This tutorial follows a nanobody through successive rounds of mutation against a DUF2283 domain-containing protein from Gloeocapsopsis. Each mutant carried two swaps and was compared with the current lead, the best design so far. Structures and binding changes alike came from a structure prediction model; nothing here was measured.

Target sequence: MKFTYDKATDDAYIKFSPKSVVDSIEIEEDIVFDLDENDEVIGVEILSLKNKTPEQLRNIYRYSEYPIKNEDIQELKDIFSCFIPCGV

Starting nanobody: QVQLVESGGGLAKPGGSLRLSCVATGTIVSRNAMGWYRQAPGKDRELVAEILVNGFIIYADSVKGRFTISRDDAKNAVYLQMSDLKSEDTAVYYCNIAESVKDGKRLRLYTYWGQGTRVTVSS

The two are predicted to dock like this:
């Protein structure tokens, strides 16, 4: 998993897999799932990260149609925990 | 159409145990994210525990090690086993289900709540 954050734009990208993006689906305003050829989530784009509530971020792993793998959920929780306390 | 009915709340002493139940109709528990939330008087509703479709379980730090969420697919139900209860656990507890639906190029999340069951922990 690779996490990228651009301080100037407040945009974040979380890459779960090196596979190519084939399709995308919006799950929240300013949050997008990137999908591979098997409709698996391989990346998540988050615009305006500082403006997201904990509930909005938690929704990322609540969509039953595009489940996030268990190991990735734990890393997401850790990433988001750091950002909230760190002021990002 | 979706209905969630909580039960099992009541009065407990510190260190005691209670088991909350949530039975769902109009939806399938094992196909959706299910959770327990609580709201103490004068406070915001907060997550207590959640079980995701893939079986991943999330607990609030304040209940980790004391509470256990589980589900029973045959009964279409979710449970919260509460142990080592403390006065700060006093709240109304709500069952929650999150159903996702694809709406064109957007995935929408619809959440449903039960009416709540009251838990009081006092000496």
């Amino acid at each position: 998993m690779k996490f990228t954050y651009d301080k100037a734009t407040d945009d974040a990208y979380i890459k779960f897999s090196p596979k190519s993006v084939v399709d995308s689906i919006e799950i929240e305003e300013d949050i997008v799932f990137d999908l591979d050829e098997n409709d698996e989530v391989i990346g998540v784009e988050i615009l305006s990260l500082k403006n997201k509530t904990p509930e909005q971020l938690r929704n990322i792993y609540r969509y039953s149609e595009y489940p996030i793998k268990n190991e990735d959920i734990q890393e997401l929780k850790d990433i988001f925990s750091c950002f909230i306390p760190c002021g990002v | 159409q979706v209905q969630l009915v909580e039960s099992g709340g009541g009065l407990a002493k510190p260190g005691g145990s209670l088991r909350l139940s949530c039975v769902a109709t109009g939806t399938i528990v094992s196909r959706n994210a299910m959770g327990w939330y609580r709201q103490a008087p004068g406070k915001d509703r907060e997550l207590v525990a959640e079980i995701l479709v893939n079986g991943f379980i999330i607990y609030a730090d304040s209940v980790k090690g004391r509470f256990t969420i589980s589900r029973d697919d045959a009964k279409n139900a979710v449970y919260l086993q509460m142990s080592d209860l403390k006065s700060e656990d006093t709240a109304v507890y709500y069952c929650n289900i999150a159903e996702s639906v694809k709406d064109g190029k957007r995935l929408r999340l619809y959440t449903y709540w039960g009416q709540g069951t009251r838990v009081t922990v006092s000496s």

Residues are counted sequentially along each chain, not by an antibody numbering scheme.

The starting design was modelled with all three CDRs at the interface. In CDR3, K105 and L107 made backbone-to-backbone hydrogen bonds with target E26, a strand residue, while R106 formed a salt bridge with E26. The L107 side chain lay against target I25, I27, Y63, E65 and Y66. CDR2 reached the target's helical surface, where F56 met N70, I73 and Q74. Between these regions, target R62 was met by the binder's A33, E50, N96 and L109.

## Mutant 1: N32->H and I58->H

N32, in CDR1, only grazed target S64. I58, in CDR2, rested its greasy side chain against target Y61. The swaps put a histidine at each position.

Predicted affinity was essentially unchanged, so the starting design remained the current lead. H32 still grazed S64, while H58 left Y61 and lay against K77. Trading one contact for another may be why the balance held.

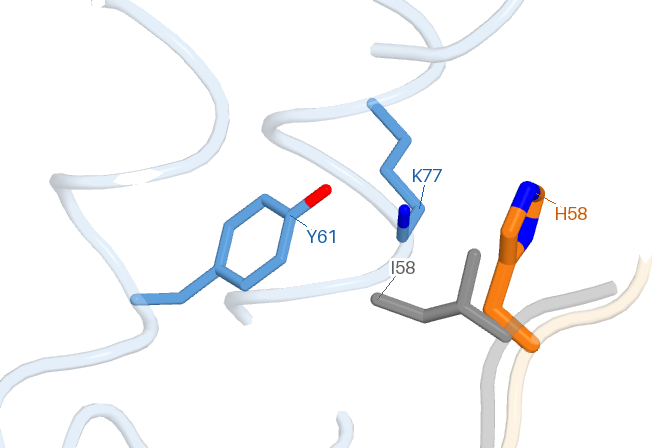
I58->H near target Y61 and K77, with the old side chain in gray, the new one in orange and the target's residues in blue. Each close-up shows one of several predicted models, with close polar atoms joined by dashes; the description keeps to bonds found in a majority of the models.

## Mutant 2: N54->L and S100->Y

N54, in CDR2, hydrogen-bonded to target N70 and to the backbone of I68. S100, in CDR3, touched Y63 and hydrogen-bonded to both the side chain and backbone of S64. The swaps brought in a greasy leucine and a bulky tyrosine.

The pair was predicted to diminish binding greatly, and the current lead stayed. The model gave no trustworthy placement for this mutant, so its new contacts cannot be read. Leucine's side chain cannot hydrogen-bond as asparagine's did, which may have contributed, but the two swaps were not separated.

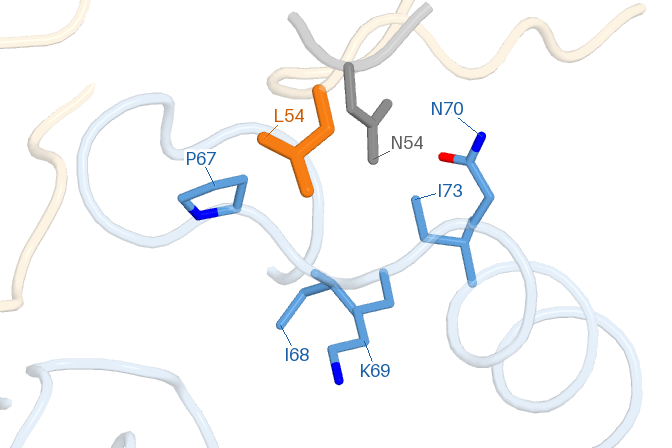
N54->L laid onto the earlier design's pose, near target I68, N70 and I73.

## Mutant 3: K105->I and R108->M

Both residues sit in CDR3. K105 made its backbone-to-backbone hydrogen bond with target E26, and R108 skimmed Y63. Each swap replaced a positive charge with a greasy side chain.

Predicted affinity held level, and the current lead was kept. I105 lost the backbone bond and only brushed I25 and E26; M108 still skimmed Y63. The contacts do not show what offset the lost bond.

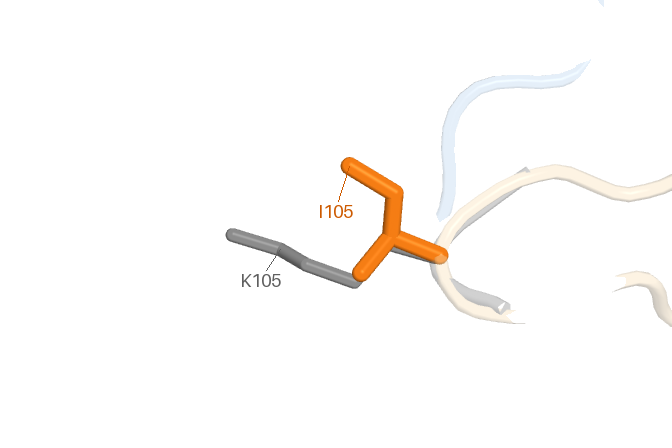
K105->I, with no target residue close enough to be drawn.

## Mutant 4: N54->T and R108->T

Position 54 came up again, with N54 still bonded to target N70 and the backbone of I68. R108 still skimmed Y63. Both became threonine, which is small, polar and uncharged.

Predicted affinity rose, and this mutant became the current lead. T54 kept the hydrogen bond to N70 but gave up the one to I68, while T108 touched Y63 as lightly as before. Threonine may suit position 54 because it stays polar while being compact, though R108->T could have supplied some of the gain.

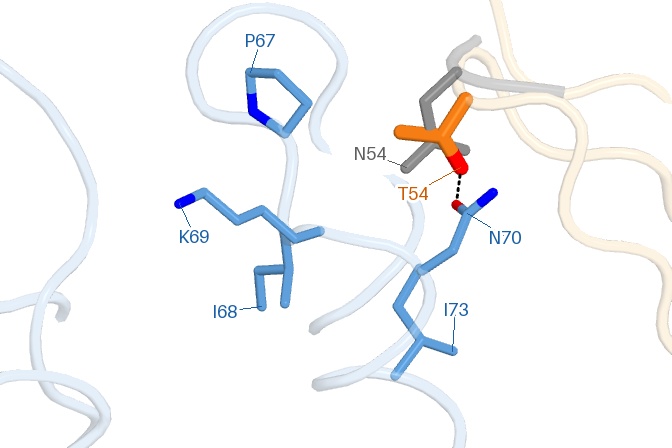
N54->T near target I68, N70 and I73.

## Mutant 5: F56->N and K105->W

In the current lead, F56 of CDR2 lay across target N70, I73, Q74 and K77. K105 of CDR3 now had a salt bridge with D23 besides its backbone bond to E26. The swaps exchanged an aromatic ring for a small polar side chain, and a positive charge for a large neutral ring system.

The model expected weaker binding, and the current lead stayed. N56 reached only N70 and I73; W105 kept the backbone bond but lost the salt bridge. The smaller contact surface at 56 and the missing charge at 105 are both plausible causes, and this pair cannot rank them.

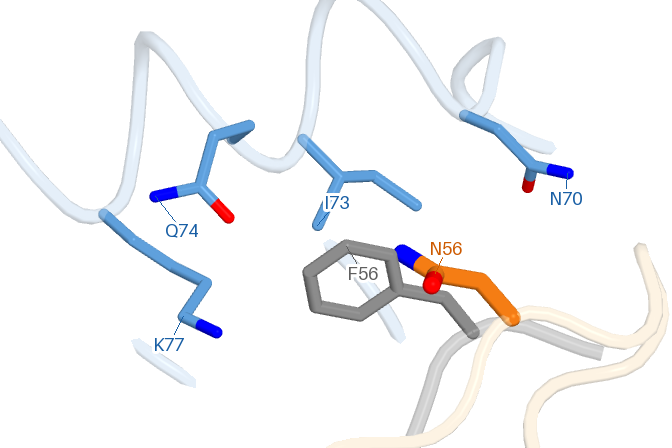
F56->N near target N70, I73, Q74 and K77.

## Mutant 6: N32->S and T111->F

N32 in CDR1 grazed target S64, and T111 in CDR3 lightly touched R62. One swap shortened a polar side chain; the other introduced an aromatic ring.

This made no real difference to predicted affinity, and the current lead was retained. S32 had no steady contact with the target, and F111 only brushed N59 and R62. Y37 gained a hydrogen bond to R62 as N96 lost its own. With both positions so marginal, a flat result is unsurprising.

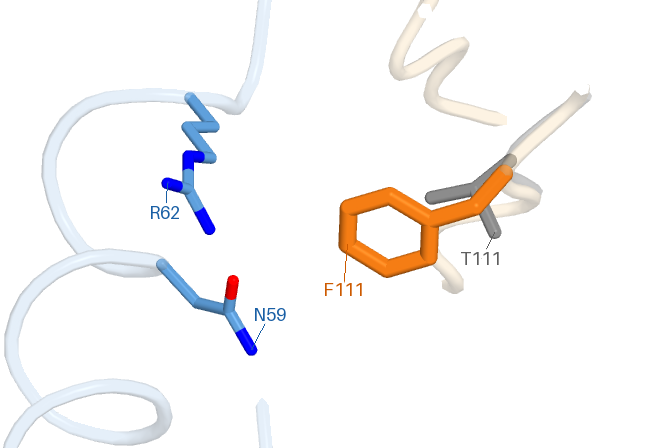
T111->F near target N59 and R62.

## Mutant 7: L52->W and N96->D

L52, in CDR2, sat against target Y61 and I73. N96, in CDR3, hydrogen-bonded to R62. The swaps enlarged the first side chain and gave the second a negative charge.

Predicted affinity decreased, leaving the current lead in place. Yet W52 touched the same two residues, and D96 formed a salt bridge with R62. The contacts do not explain the loss; they show only that an added salt bridge was no guarantee of a better prediction.

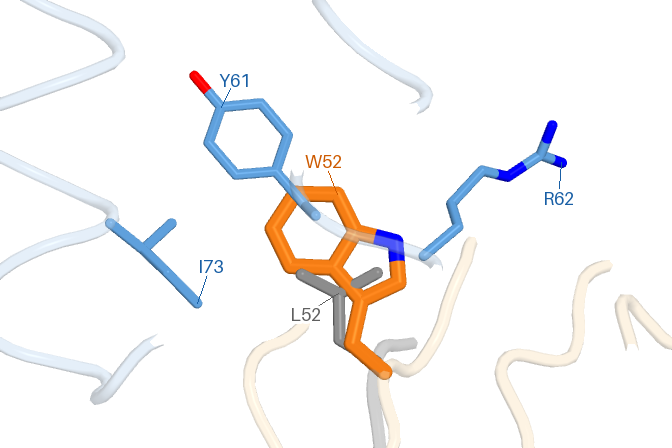
L52->W near target Y61, R62 and I73.

## Mutant 8: T54->I and L109->F

T54 in CDR2 hydrogen-bonded to target N70. L109 in CDR3 nestled against N59, R62 and Y63. The swaps made position 54 wholly greasy and put a ring at 109.

A large fall in predicted affinity followed, and the current lead stayed. The modelled placement was too uncertain to read contacts from. Isoleucine has no side-chain group to replace threonine's hydrogen bond, a possible reason, although L109->F may also have done harm.

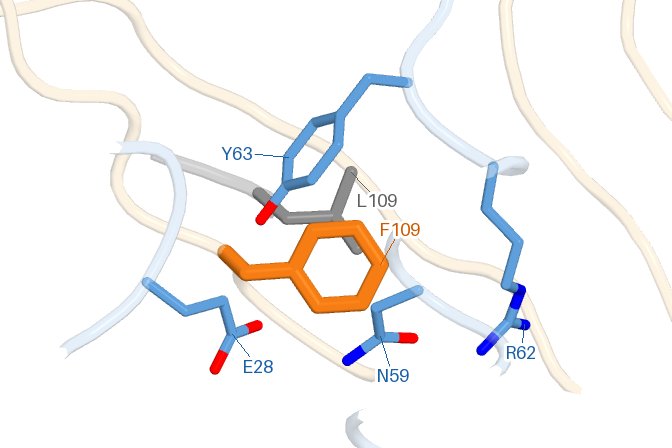
L109->F near target N59, R62 and Y63.

## Mutant 9: R31->K and R106->K

R31 in CDR1 grazed target S64, while R106 in CDR3 had a salt bridge with E26. Both swaps kept the positive charge.

Predicted affinity barely moved, and the current lead was unchanged. K31 still grazed S64; K106 lost the salt bridge and only skimmed I25 and E26. Keeping the charge near acidic E26 may have softened that loss.

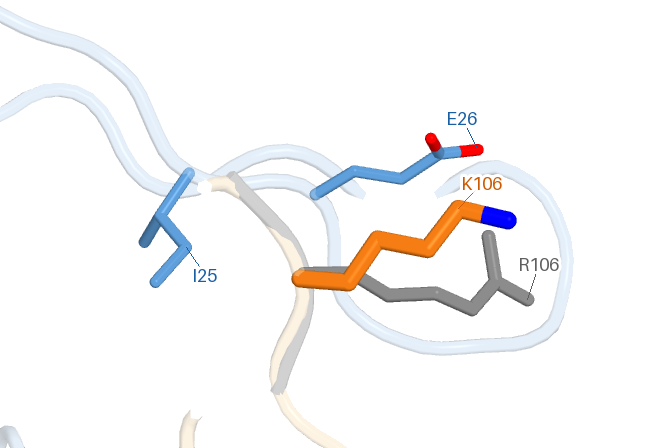
R106->K near target I25 and E26.

## Mutant 10: Y59->F and Y110->E

Neither Y59 in CDR2 nor Y110 in CDR3 had a steady contact with the target. One swap removed a hydroxyl, and the other replaced an aromatic ring with a negative charge.

The pair was predicted to boost binding, and it became the current lead. F59 and E110 still made no steady contact, and L107 even lost its touch on E65. The gain is therefore unexplained by the contacts, and neither swap can claim it alone.

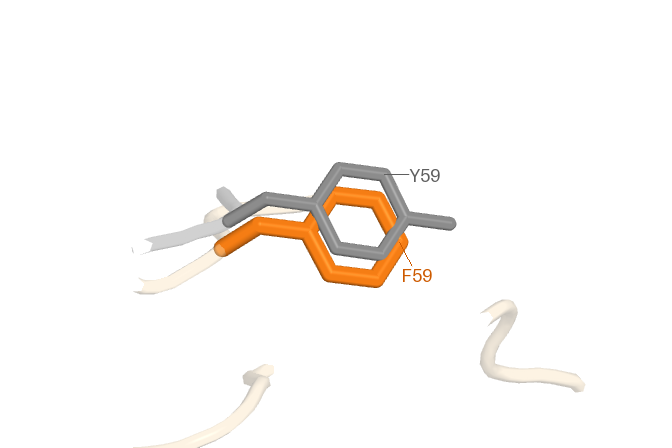
Y59->F, with no target residue close enough to be drawn.

## Mutant 11: K102->R and R106->N

K102 in CDR3 lay against target I25 and hydrogen-bonded to Y66. R106, nearby, now only skimmed I25 and E26. The first swap preserved the positive charge; the second removed it.

Predicted affinity came out about even, so the current lead stayed. R102 reproduced both of K102's contacts, and N106 skimmed the same residues as R106. The similar charge and unchanged contacts at 102 fit the flat result.

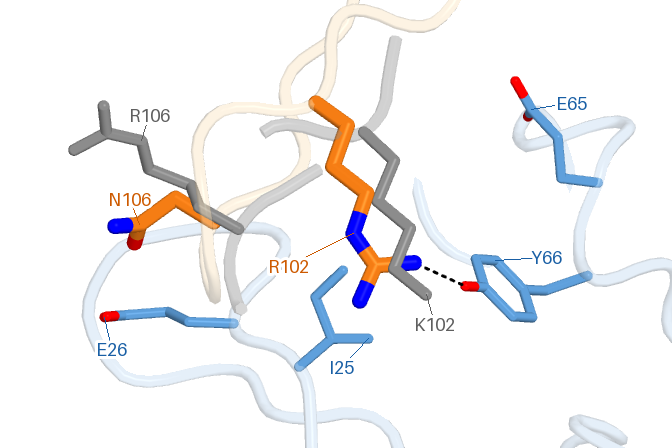
K102->R and R106->N near target I25, E26, E65 and Y66.

## Mutant 12: T54->D and K102->Y

T54 hydrogen-bonded to target N70 through both its side chain and its backbone. K102 still touched I25 and bonded to Y66. The swaps added a negative charge at 54 and removed a positive one at 102.

Binding was predicted to weaken sharply, and the current lead was kept. D54 merely grazed N70, and Y102 kept I25 but lost the bond to Y66. F56 also lost K77, and K105 lost its salt bridge with D23. Lost polar contacts at both swapped positions may have contributed, with no way to divide the blame.

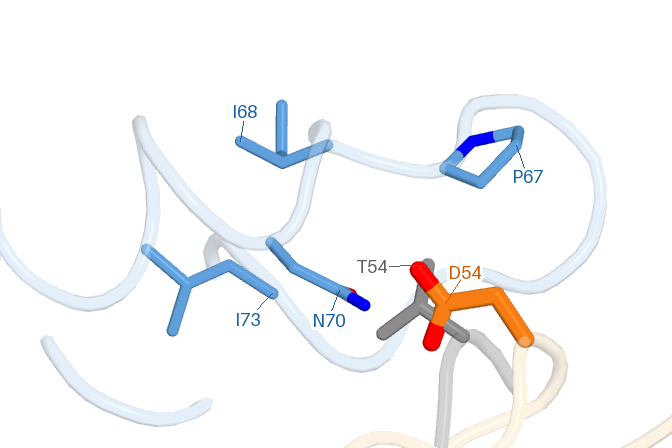
T54->D near target I68, N70 and I73.

## Mutant 13: R106->M and L109->I

R106 skimmed target I25 and E26, while L109 rested against N59, R62 and Y63. One swap removed a charge; the other changed only the branching of a greasy side chain.

Predicted affinity fell, and the current lead held. M106 lay against E26, and I109 touched the same three residues as L109. Contacts elsewhere did shift: E50 and N96 lost theirs with R62, and K102 lost I25. Those losses may matter more than anything visible at the swapped positions.

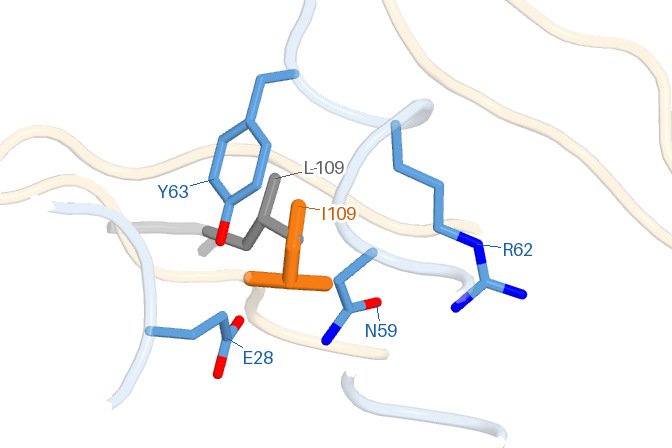
L109->I near target N59, R62 and Y63.

## Mutant 14: R31->K and S100->T

R31 hydrogen-bonded through its backbone to target S64. S100 touched Y63 and hydrogen-bonded to S64. The swaps kept the charge at 31 and added a methyl group at 100.

Predicted affinity increased, giving a new current lead. K31 only grazed S64, but T100 touched both Y63 and E65 and bonded to the side chain and backbone of S64. Threonine's slightly greater size, with its hydroxyl retained, may have helped, though R31->K was not tested apart from it.

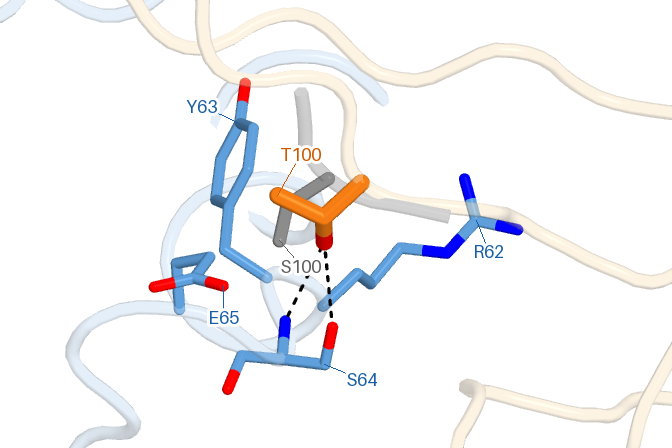
S100->T near target R62, Y63, S64 and E65.

## Mutant 15: A98->W and R106->K

A98 in CDR3 only brushed target R62. R106 again had a salt bridge with E26. The swaps put a large aromatic side chain at 98 and a lysine at 106.

The model favored this pair over its parent, and it became the current lead. W98 lay against R62, while K106 gave up the salt bridge and skimmed I25 and E26. Y37 gained contacts with E55 and R62 as several contacts with R58 disappeared. The larger surface offered to R62 is a likely contributor, but the pair was not split.

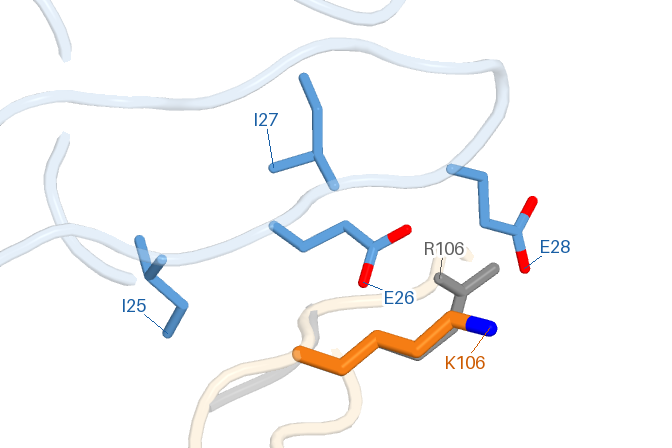
R106->K near target I25, E26, I27 and E28.

## Mutant 16: K105->E and K106->R

K105 had a salt bridge with target D23 and a backbone bond to E26; K106 skimmed I25 and E26. The swaps reversed the charge at 105 and restored arginine at 106.

Predicted affinity dropped steeply, and the current lead stayed. E105 kept the backbone bond but lost the salt bridge, while R106 regained its own with E26. A negative charge placed near acidic D23 and E26 probably invited repulsion. Arginine had served at 106 in earlier leads, so K105->E is the likelier culprit, though not a proven one.

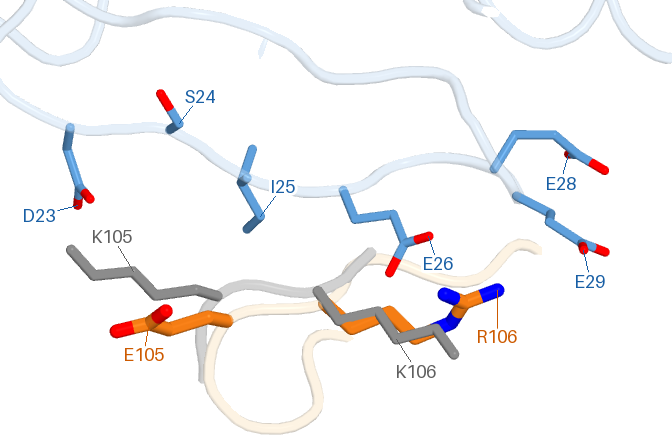
K105->E and K106->R near target D23, I25, E26 and E28.

## Mutant 17: F56->W and L109->F

F56 covered target N70, I73, Q74 and K77, and L109 rested against N59, R62 and Y63. Both swaps enlarged the side chain.

This mutant was predicted to bind less well, so the current lead was retained. W56 and F109 touched the same target residues as their predecessors, while Y37 lost its contact against E55 and L52 lost I73. Added bulk may have disturbed the neighboring fit, but the contacts do not settle it.

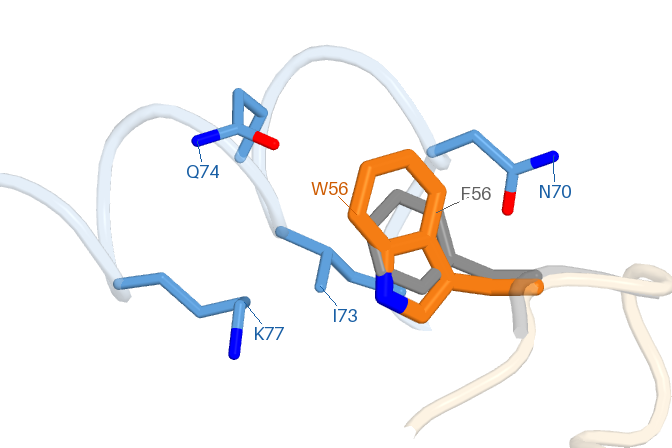
F56->W near target N70, I73, Q74 and K77.

## What this target wants from a binder

The best design overall was mutant 15, with predicted affinity far above the start. It carried R31->K, N54->T, Y59->F, A98->W, S100->T, R106->K, R108->T and Y110->E.

Final nanobody: QVQLVESGGGLAKPGGSLRLSCVATGTIVSKNAMGWYRQAPGKDRELVAEILVTGFIIFADSVKGRFTISRDDAKNAVYLQMSDLKSEDTAVYYCNIWETVKDGKKLTLETYWGQGTRVTVSS

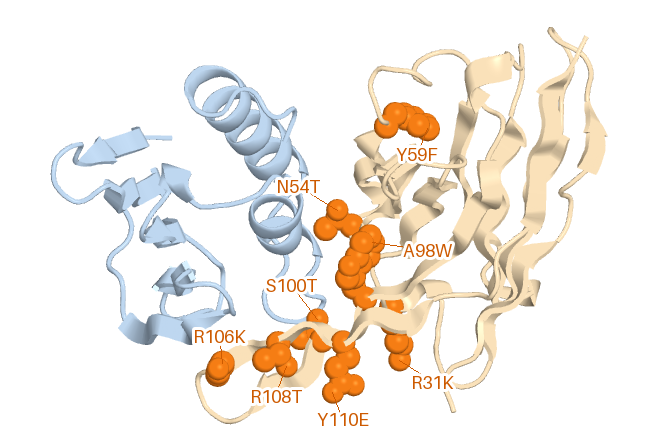
The whole final complex, with the target in pale blue, the binder in pale orange and the side chains that differ from the start shown as orange spheres.

The predictions favor a binder that matches three neighboring surfaces. Facing the helical residues N70, I73, Q74 and K77, position 56 favored phenylalanine over both asparagine and tryptophan. Beside it, position 54 favored a small, uncharged polar side chain: threonine did well, while pairs bringing leucine, isoleucine or aspartate there fell far behind.

Around R62, Y63 and S64, leucine at 109 was the safest choice, since every pair replacing it lost ground. Threonine at 100 and tryptophan at 98 arrived in improving pairs, whereas tyrosine at 100 came with a large loss.

Along the strand bearing D23 and E26, the predictions advise against a negative charge at 105. Lysine there can pair with D23, yet isoleucine was tolerated in an early pair, so the charge is not strictly essential. At 102, lysine and arginine looked interchangeable. At 106, the salt bridge with E26 appeared dispensable.

Two cautions remain. Swaps were tested in pairs, so most of these preferences are shared evidence rather than isolated effects. And contacts alone did not always track the prediction: Y59->F and Y110->E came with a gain without touching the target, while N96->D came with a loss despite a new salt bridge.